User: The target is serine acetyltransferase from Micrococcaceae, possibly one domain of it.
Target sequence: MNGISAEVYERVDATNITFGIISSTRTDFLDEYLNLIPLGQLHSLAHRYHVEKLNVGAGFIARYIRKRFGSVLPPAVDLSGARFAYGCISTVINKNAVIGSGVTIGQNVTIGGRNGLSPVIEDGVWIGAGAVVLGARIGANSTIGANAVVTKDLKPDSVVVTPRFRELGS
Starting binder sequence: SSLSTLLRMAEDLAELIEQAVRRRRRRRDDDRDRRGRRRRRRRMRFVSDEARTVAEALRAALA
The verdicts here come from predicted interfaces, not measured affinities, and the structures are computed too. The first candidate is Ala20→Glu, on the binder's first helix. Which describes it better: a stronger binder than the working design, or a weaker one?

Model: Neither; it is predicted to bind about equally, so the working design stays as it is. The binder's Ala20 sits against the target's Leu36. Glu20 keeps that contact and adds the target's Pro38, but the complex moves a little and the binder's Arg24 lets go of Leu36. A plausible reading is that the gain and the loss roughly cancel.

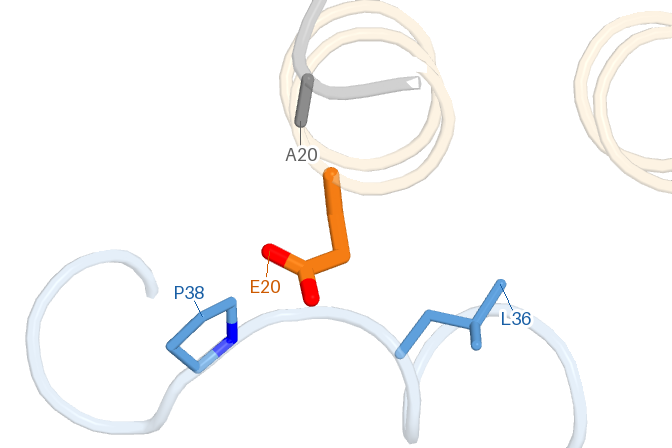
Close-up of Ala20→Glu, with the old side chain in gray, the new one in orange and the target's Leu36 and Pro38 in blue. Dashes in these pictures mark polar contacts in a single prediction; only those that persist from model to model count as bonds in the text.

User: I'm deciding whether to order Val47→Lys + Ala51→Leu. Position 47 is in the loop between the binder's helices, and 51 is early in the second helix. Does it bind better or worse than the working design?

Model: Far better, by prediction, and both mutations are carried forward. The contacts at the mutated positions don't explain it: Val47 loses its place against the target's Tyr33, Ala51 had only grazed that tyrosine, and neither Lys47 nor Leu51 holds a lasting contact. The changes lie elsewhere. As the complex resettles, the binder's Asp12 reaches the target's Tyr49, Leu58 meets Phe60 and Leu62 meets Val56, while Arg24 leaves Leu36 and Glu50 gives up a hydrogen bond to Tyr33. The benefit may come from this new seating, but the pair was tried together, so neither mutation can claim it.

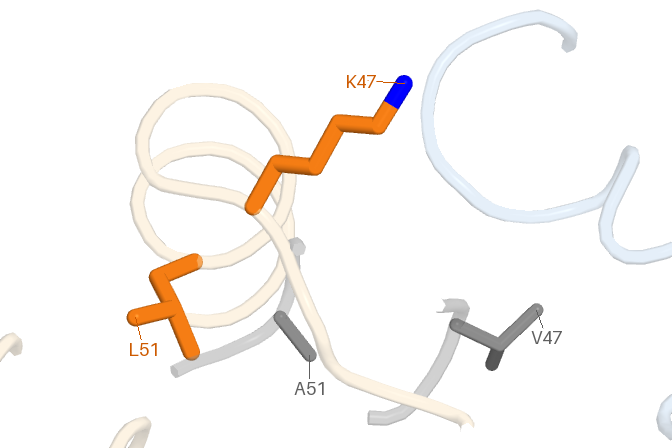
Close-up of Val47→Lys + Ala51→Leu, the old binder laid onto the new pose; no target residue is close enough to be drawn.

User: In what direction, if any, would Leu6→Ile, near the start of the first helix, move binding?

Model: Downward, according to the prediction, so Leu6 stays. Neither side chain has a lasting contact with the target. The complex shifts and the binder's Arg24 regains the target's Leu36, yet the candidate still comes out worse. The contacts don't say why.

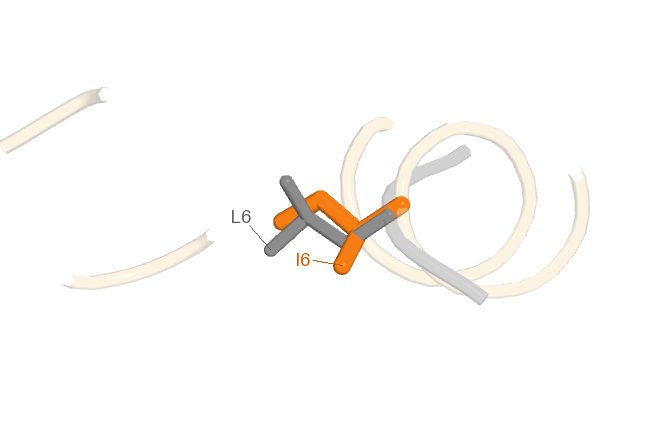
Close-up of Leu6→Ile; no target residue is close enough to be drawn.

User: Predict the outcome of Arg24→Ala + Glu50→Arg on complex formation. One is on the first helix, the other at the start of the second.

Model: Complex formation is predicted to be strongly disfavoured, and the working design is unchanged. In this comparison the binder's Arg24 lies against the target's Tyr9 and hydrogen-bonds to it through its backbone; Ala24 has no lasting contact. Glu50 had none either, and Arg50 merely brushes the target's Ala14. The complex also shifts, parting the binder's Asp12 from Tyr49 and Leu16 from Leu45. Cutting Arg24 back to a methyl group probably removes useful contact surface, but Glu50→Arg also reverses a charge, and the two effects can't be separated.

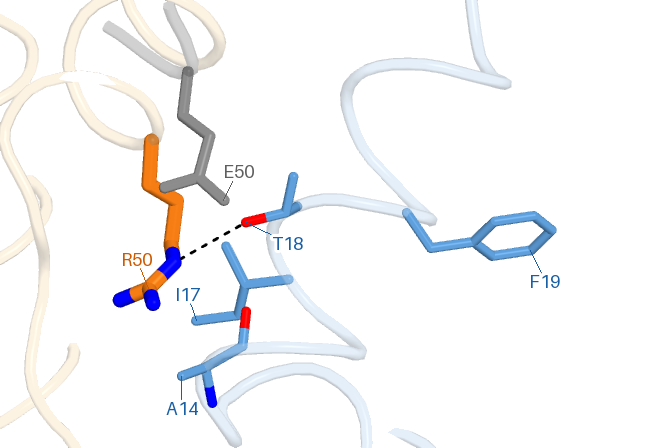
Close-up of Glu50→Arg from this pair, with the target's Ala14, Ile17, Thr18 and Phe19.

User: Is binding preserved, improved or reduced following Ala20→Met?

Model: Reduced, and by a large margin in the prediction, so Ala20 remains. That alanine rests on the target's Leu36. With Met20 the model can no longer place the binder reliably, so there are no new contacts to interpret. Since Met is much bulkier than Ala, crowding beside Leu36 is a reasonable suspicion.

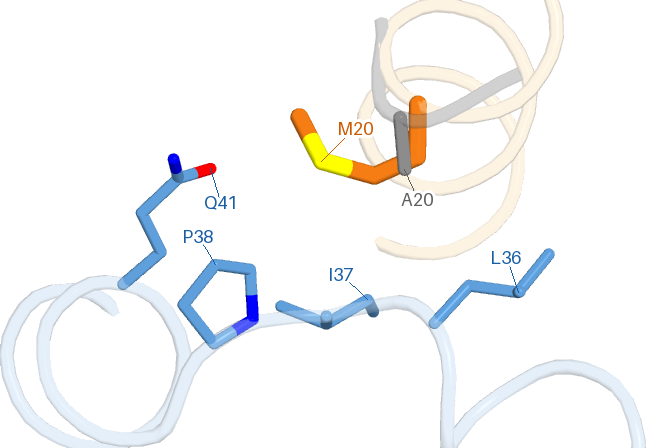
Close-up of Ala20→Met, with the target's Leu36, Ile37, Pro38 and Gln41.

User: My supervisor asked me to check Leu58→Ile, on the second helix. Is it a better binder than the working design?

Model: Yes, it is predicted to be the better binder, and Ile58 joins the working design. Leu58 already sits against the target's Phe60, and Ile58 does the same, keeping a greasy side chain beside an aromatic ring. The one listed gain is elsewhere: the binder's Arg8 now touches the target's Tyr49. Ile's different branching may simply fit better here.

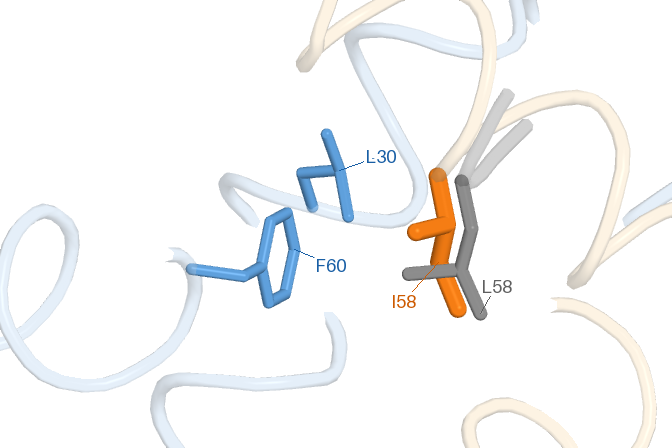
Close-up of Leu58→Ile, with the target's Leu30 and Phe60.

User: Next is Val21→Ala + Arg25→Glu, both on the first helix. Stronger or weaker than the working design?

Model: Much weaker, by prediction; neither mutation is kept. Val21 only skims the target's Leu36, and Arg25 has no lasting contact. In the candidate, the binder's position becomes too uncertain to read contacts from. One mutation trims a hydrophobic side chain and the other turns a positive charge negative. With acidic target residues such as Asp13 nearby, the charge reversal may hurt, but this pair can't show which change matters.

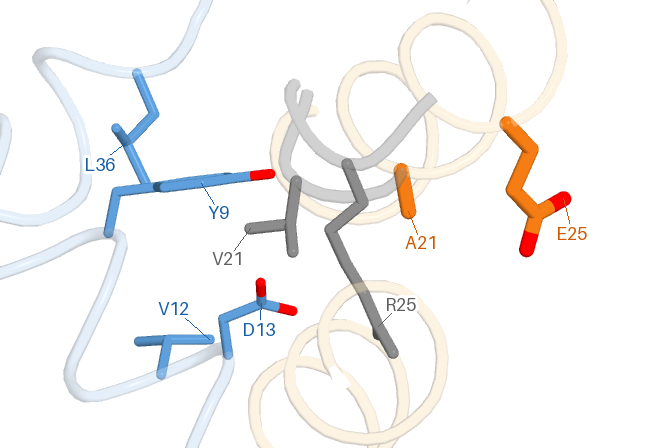
Close-up of Val21→Ala + Arg25→Glu, the variant laid onto the earlier design's pose, with the target's Tyr9, Val12, Asp13 and Leu36.

User: Should I order Arg24→His + Glu50→Thr? Does it bind better or worse?

Model: Worse, the prediction says, so both original residues stay. Here the binder's Arg24 lies on the target's Leu36; His24 turns to Ala6 and Tyr9 instead. Glu50 had just grazed Ile21, and Thr50 has no lasting contact. The complex shifts, bringing the binder's Thr53 to Tyr33 but costing Thr5 its contact with Leu54. New neighbours evidently don't guarantee a better result, and the blame can't be divided between the two mutations.

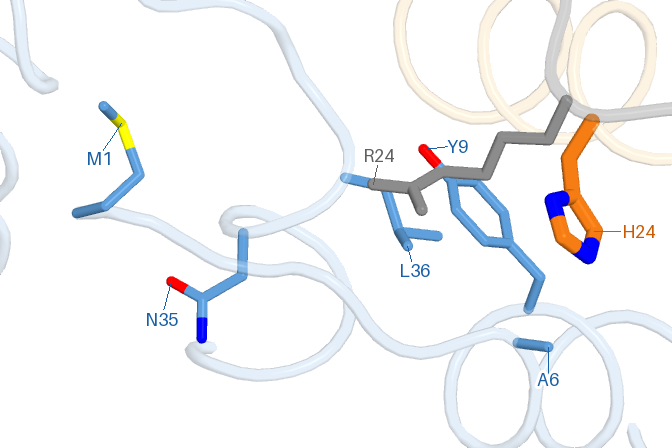
Close-up of Arg24→His from this pair, with the target's Met1, Ala6, Tyr9, Asn35 and Leu36.

User: In what direction would Leu13→Met + Asp49→Asn move binding? Position 13 is on the first helix, 49 at the start of the second.

Model: Sharply downward, as predicted, and the working design stands. The binder's Leu13 nestles against the target's Leu34 and Leu45. Met13 keeps Leu34 but exchanges Leu45 for Phe60, while position 49 has no lasting contact before or after. The complex shifts, and Ile58 picks up the target's Leu30. Met is longer and more flexible than Leu, so it may fill this greasy site less well, though Asp49→Asn also removes a charge and could contribute.

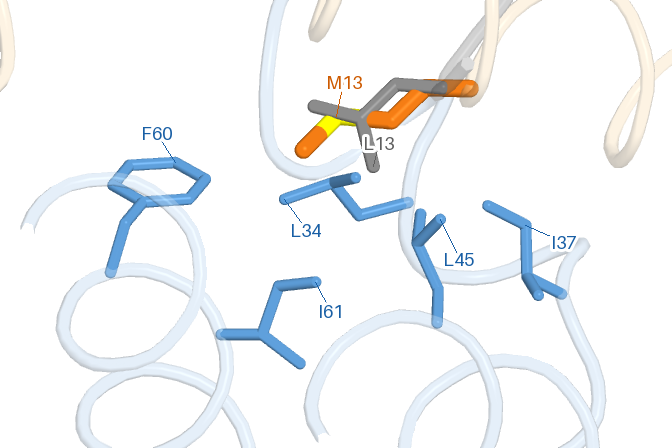
Close-up of Leu13→Met from this pair, the old binder laid onto the new pose, with the target's Leu34, Ile37, Leu45, Phe60 and Ile61.

User: Predict the outcome of Arg40→Tyr + Val54→Ile on complex formation. Position 40 is in the loop, 54 on the second helix.

Model: Complex formation is predicted to be favoured, and both mutations are carried forward. Neither original residue had a lasting target contact. Tyr40 now lightly touches the target's Glu10, and Ile54 lightly touches Leu30. The extra hydrophobic reach of Ile beside Leu30 may help, but these are faint contacts and the credit can't be split.

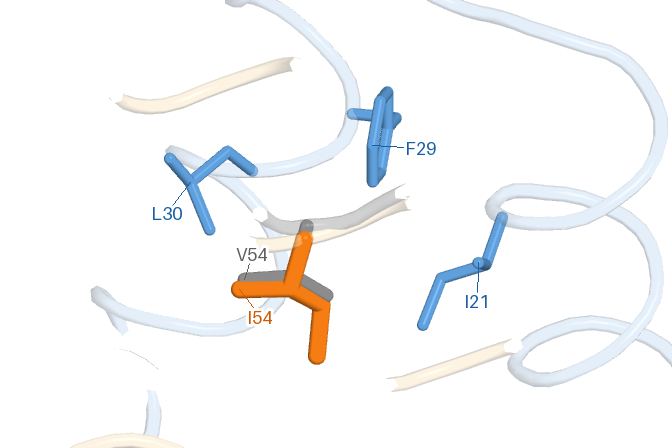
Close-up of Val54→Ile from this pair, with the target's Ile21, Phe29 and Leu30.

User: Is binding preserved, improved or reduced following Arg35→Ala, near the end of the first helix?

Model: Preserved, in the prediction: about the same, so Arg35 is retained. Neither residue has a lasting contact with the target. The complex shifts slightly, and the binder's Glu18 and Val21 both gain the target's Phe19, without any clear advantage. Arg35 is probably too far from the target for its charge to matter much.

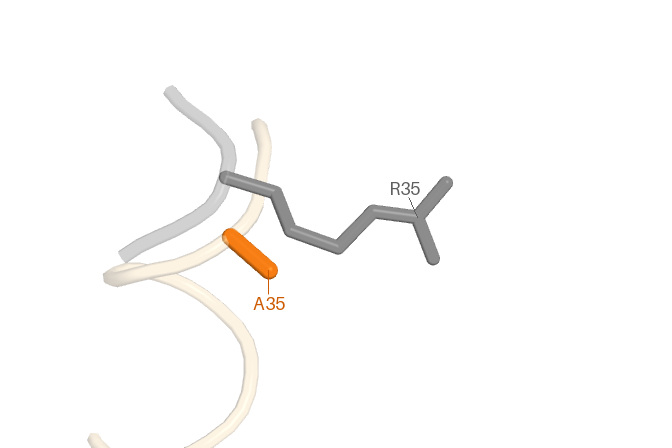
Close-up of Arg35→Ala, the old binder laid onto the new pose; no target residue is close enough to be drawn.

User: My supervisor wants Ala10→Ser + Ala20→Glu checked, both on the first helix. Is it a better binder than the working design?

Model: No, it is predicted to be a far poorer binder, and both alanines stay. Ala10 has no lasting target contact, while Ala20 still sits on the target's Leu36. The model loses any dependable placement for this candidate. Glu20 alone was roughly neutral in the starting design, but the background has changed since, so the failure can't simply be pinned on Ser10. Both mutations add polarity, which may be less welcome here.

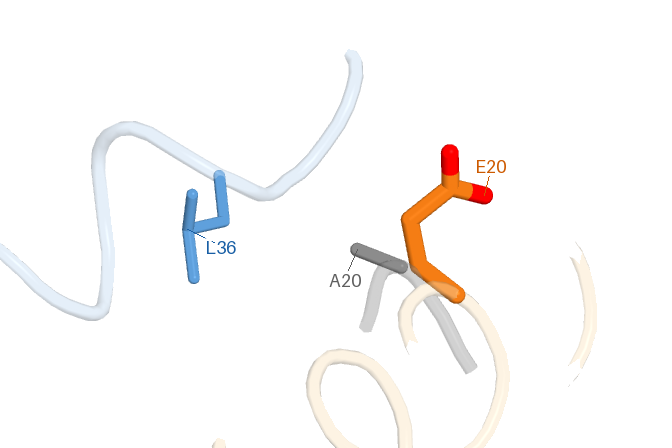
Close-up of Ala20→Glu from this pair, the variant laid onto the earlier design's pose, with the target's Leu36.

User: Now Ile17→Leu + Arg27→Ile, again on the first helix. Stronger or weaker?

Model: Much weaker, by prediction, so neither is adopted. The binder's Ile17 sits against the target's Tyr33 and Ile37. Leu17 keeps both and adds Leu36, while position 27 has no lasting contact either way. The surroundings rearrange: Leu13 loses the target's Leu45, and Phe46 trades Tyr33 for Ile17 of the target as Met44 reaches Ala14. A change of shape at 17 may disturb its neighbours, but Arg27→Ile also deletes a positive charge.

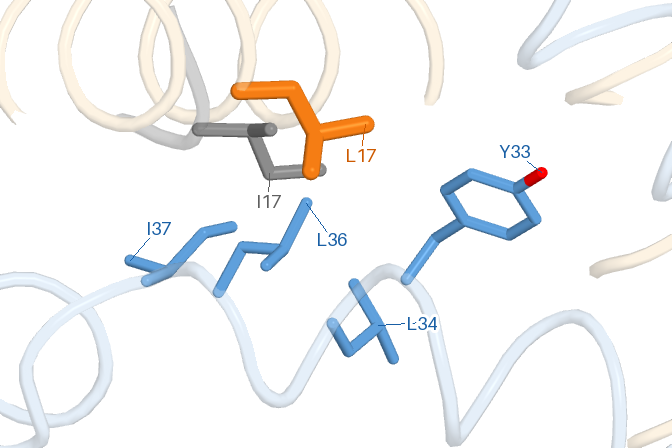
Close-up of Ile17→Leu from this pair, with the target's Tyr33, Leu34, Leu36 and Ile37.

User: Would Leu16→Phe + Ala57→Gln be worth ordering? Position 16 is on the first helix, 57 on the second. Does it bind better or worse?

Model: Far worse, the prediction suggests, and the working design is kept. The binder's Leu16 lies among the target's Ile37, Gln41 and Leu45; Phe16 gives up Leu45 for Pro38. Ala57 rests on Phe29 and Leu30, whereas Gln57 meets and hydrogen-bonds to Thr18. The binder adopts a different pose altogether. Larger side chains at two close-fitting positions may force that move, though the pair doesn't reveal which one drives it.

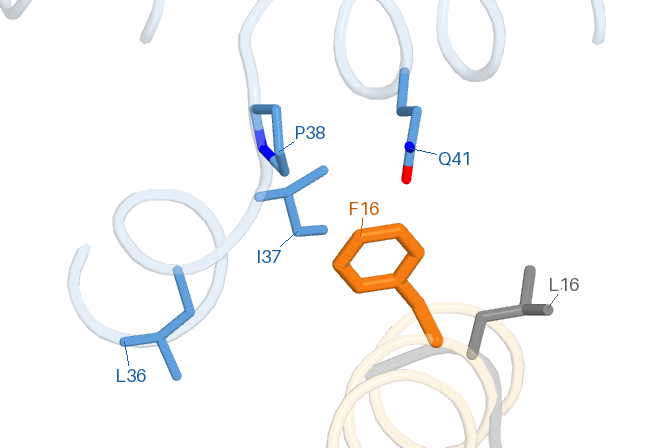
Close-up of Leu16→Phe from this pair, the old binder laid onto the new pose, with the target's Leu36, Ile37, Pro38 and Gln41.

User: In what direction would Leu6→Ile + Arg43→Tyr move binding? Position 43 is in the loop.

Model: Strongly downward, by prediction; neither mutation is taken up. No residue involved, old or new, has a lasting target contact. The complex shifts and the binder's Thr5 loses the target's Leu54, which hardly accounts for so large a drop. Leu6→Ile was also unfavourable alone, in an earlier background, so it may contribute, but the role of Tyr43 remains open.

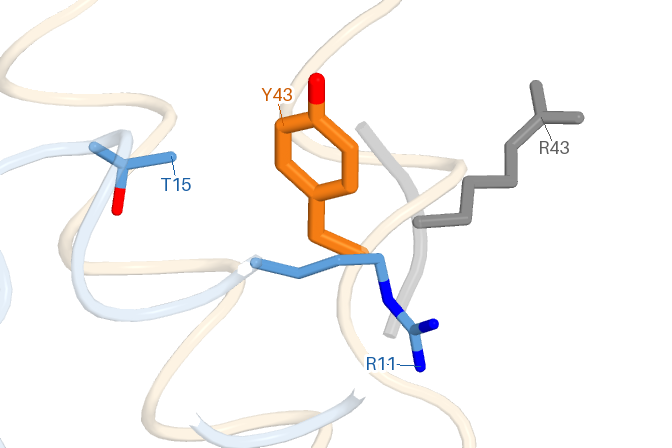
Close-up of Arg43→Tyr from this pair, the old binder laid onto the new pose, with the target's Arg11 and Thr15.

User: Predict the outcome of Asp12→Lys + Arg25→Asp, both on the first helix, on complex formation.

Model: Complex formation is predicted to be heavily disfavoured, so both residues stay. The binder's Asp12 contacts the target's Leu45 and Tyr49 and hydrogen-bonds to the tyrosine, while Arg25 lightly touches Glu10. The candidate has no trustworthy pose to compare. Both mutations reverse a charge: Lys12 would be positive near the target's Arg48, and Asp25 negative near Glu10. Repulsion is a plausible cause, without showing which swap costs more.

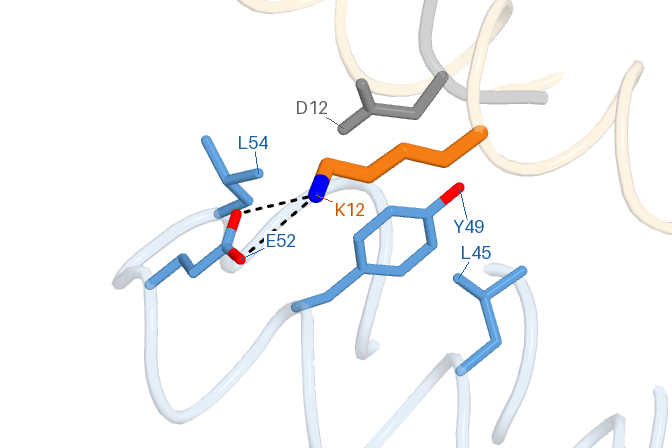
Close-up of Asp12→Lys from this pair, with the target's Leu45, Tyr49, Glu52 and Leu54.

User: Is binding preserved, improved or reduced following Asp12→Phe on its own?

Model: Reduced, and greatly, in the prediction; Asp12 is kept. This single mutation replaces the residue that hydrogen-bonds to the target's Tyr49 and touches Leu45, and again the model finds no reliable arrangement. Phe is large and hydrophobic, with no charge or polar group in its side chain to stand in for Asp. That probably matters more here than its ability to contact greasy neighbours.

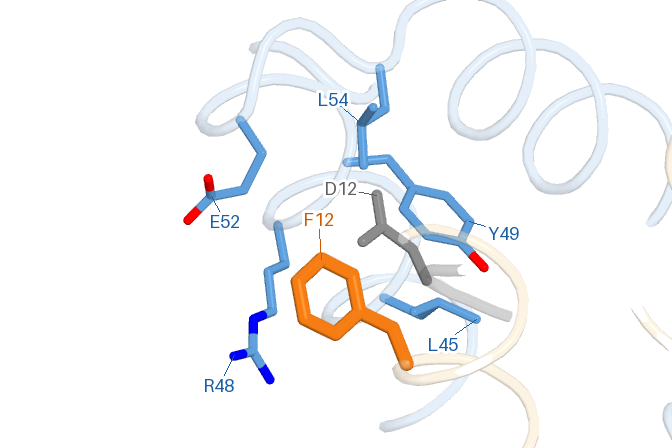
Close-up of Asp12→Phe, with the target's Leu45, Arg48, Tyr49, Glu52 and Leu54.

User: For my supervisor again: is Glu15→Thr, on the first helix, a better binder than the working design?

Model: No, they are predicted to be on par, so Glu15 remains. Neither side chain makes a lasting target contact. A small shift brings the binder's Glu18 and Val21 to the target's Phe19, with no clear effect on the outcome. Position 15 probably faces away from the contacts that matter.

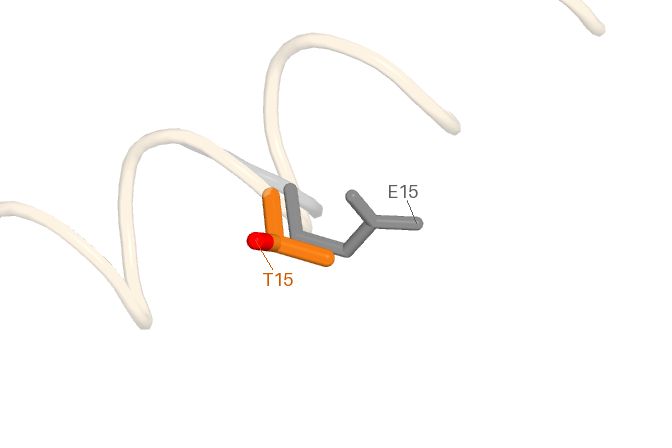
Close-up of Glu15→Thr; no target residue is close enough to be drawn.

User: And Ile17→Phe + Arg25→Lys: a stronger binder or a weaker one?

Model: A weaker one, by prediction, and it isn't carried forward. Phe17 keeps Ile17's contacts with the target's Tyr33 and Ile37 and adds Leu36. Lys25 grazes Glu10 just as Arg25 did. After a shift, the binder's Ala14 makes a backbone hydrogen bond to Tyr33, and Ile54 also reaches that residue. Lys preserves the positive charge, so the bulk of Phe17 is the likelier problem, but the pair leaves this unproven.

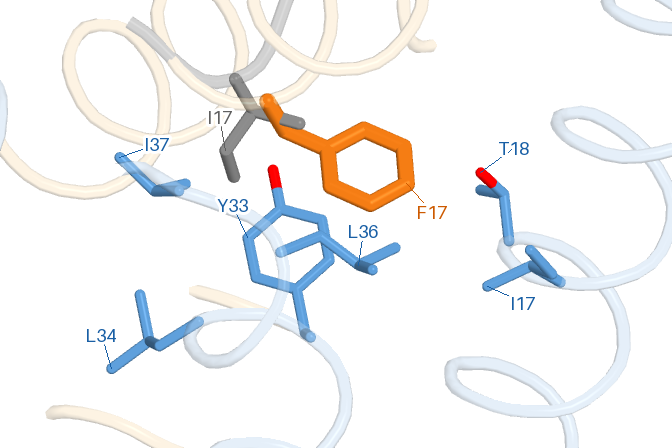
Close-up of Ile17→Phe from this pair, with the target's Ile17, Thr18, Tyr33, Leu34, Leu36 and Ile37.

User: With all the candidates considered, which design is best?

Model: The working design carrying Val47→Lys, Ala51→Leu, Leu58→Ile, Arg40→Tyr and Val54→Ile. It is predicted to be far better than the starting binder, with a confidently modelled interface.
Best design sequence: SSLSTLLRMAEDLAELIEQAVRRRRRRRDDDRDRRGRRRYRRRMRFKSDELRTIAEAIRAALA

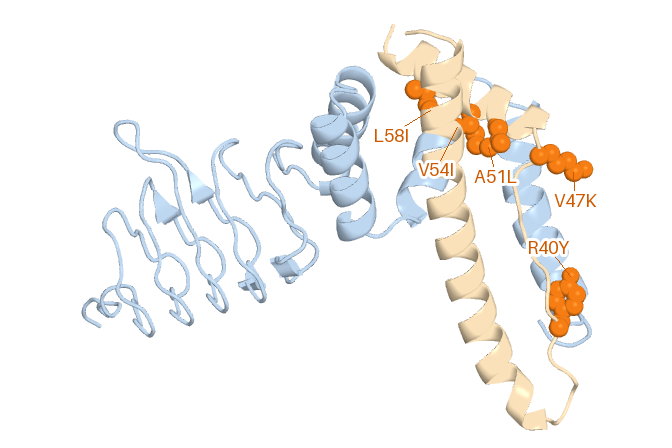
The whole complex, with the target in pale blue, the binder in pale orange and the side chains that differ from the start as orange spheres.

User: What does this target want from a binder?

Model: The predictions favor a first helix with a hydrophobic face. Leu13, Leu16 and Ile17 of the binder cover the target's Tyr33, Leu34, Ile37 and Leu45. Every replacement tried there lowered the prediction, even when it was hydrophobic and gained a contact, but each came with a second mutation, so the preference for these exact residues is suggestive. Position 20, against the target's Leu36, favors a small side chain: Met alone was strongly disfavoured, while Glu was neutral early on and later part of a failing pair.

Beside that face, keep Asp12 for its hydrogen bond to the target's Tyr49. Phe alone was strongly disfavoured there, and Lys failed alongside another charge reversal. Arg8, which forms a salt bridge with the target's Glu52, and Arg28, which forms one with Asp13, look useful as positive residues, though neither was varied.

On the second helix, the predictions favor Ile58 against the target's Phe60. Leu62, against Val56 and Phe60, and the small Ala57, against Phe29 and Leu30, also appear to support the interface, but Leu62 was never tested and Ala57 only in a pair.

Avoid crowding position 20, and be wary of negative charge at position 25, near the target's Glu10; both mutations that introduced it belonged to failing pairs. Glu15 and Arg35 look more tolerant, since the one replacement tried at each was neutral. Yet lack of contact doesn't guarantee freedom: Leu6→Ile alone was unfavourable, and Val47→Lys + Ala51→Leu helped greatly without lasting contacts of their own. Judge a mutation by how the whole complex settles, as well as by what its side chain touches.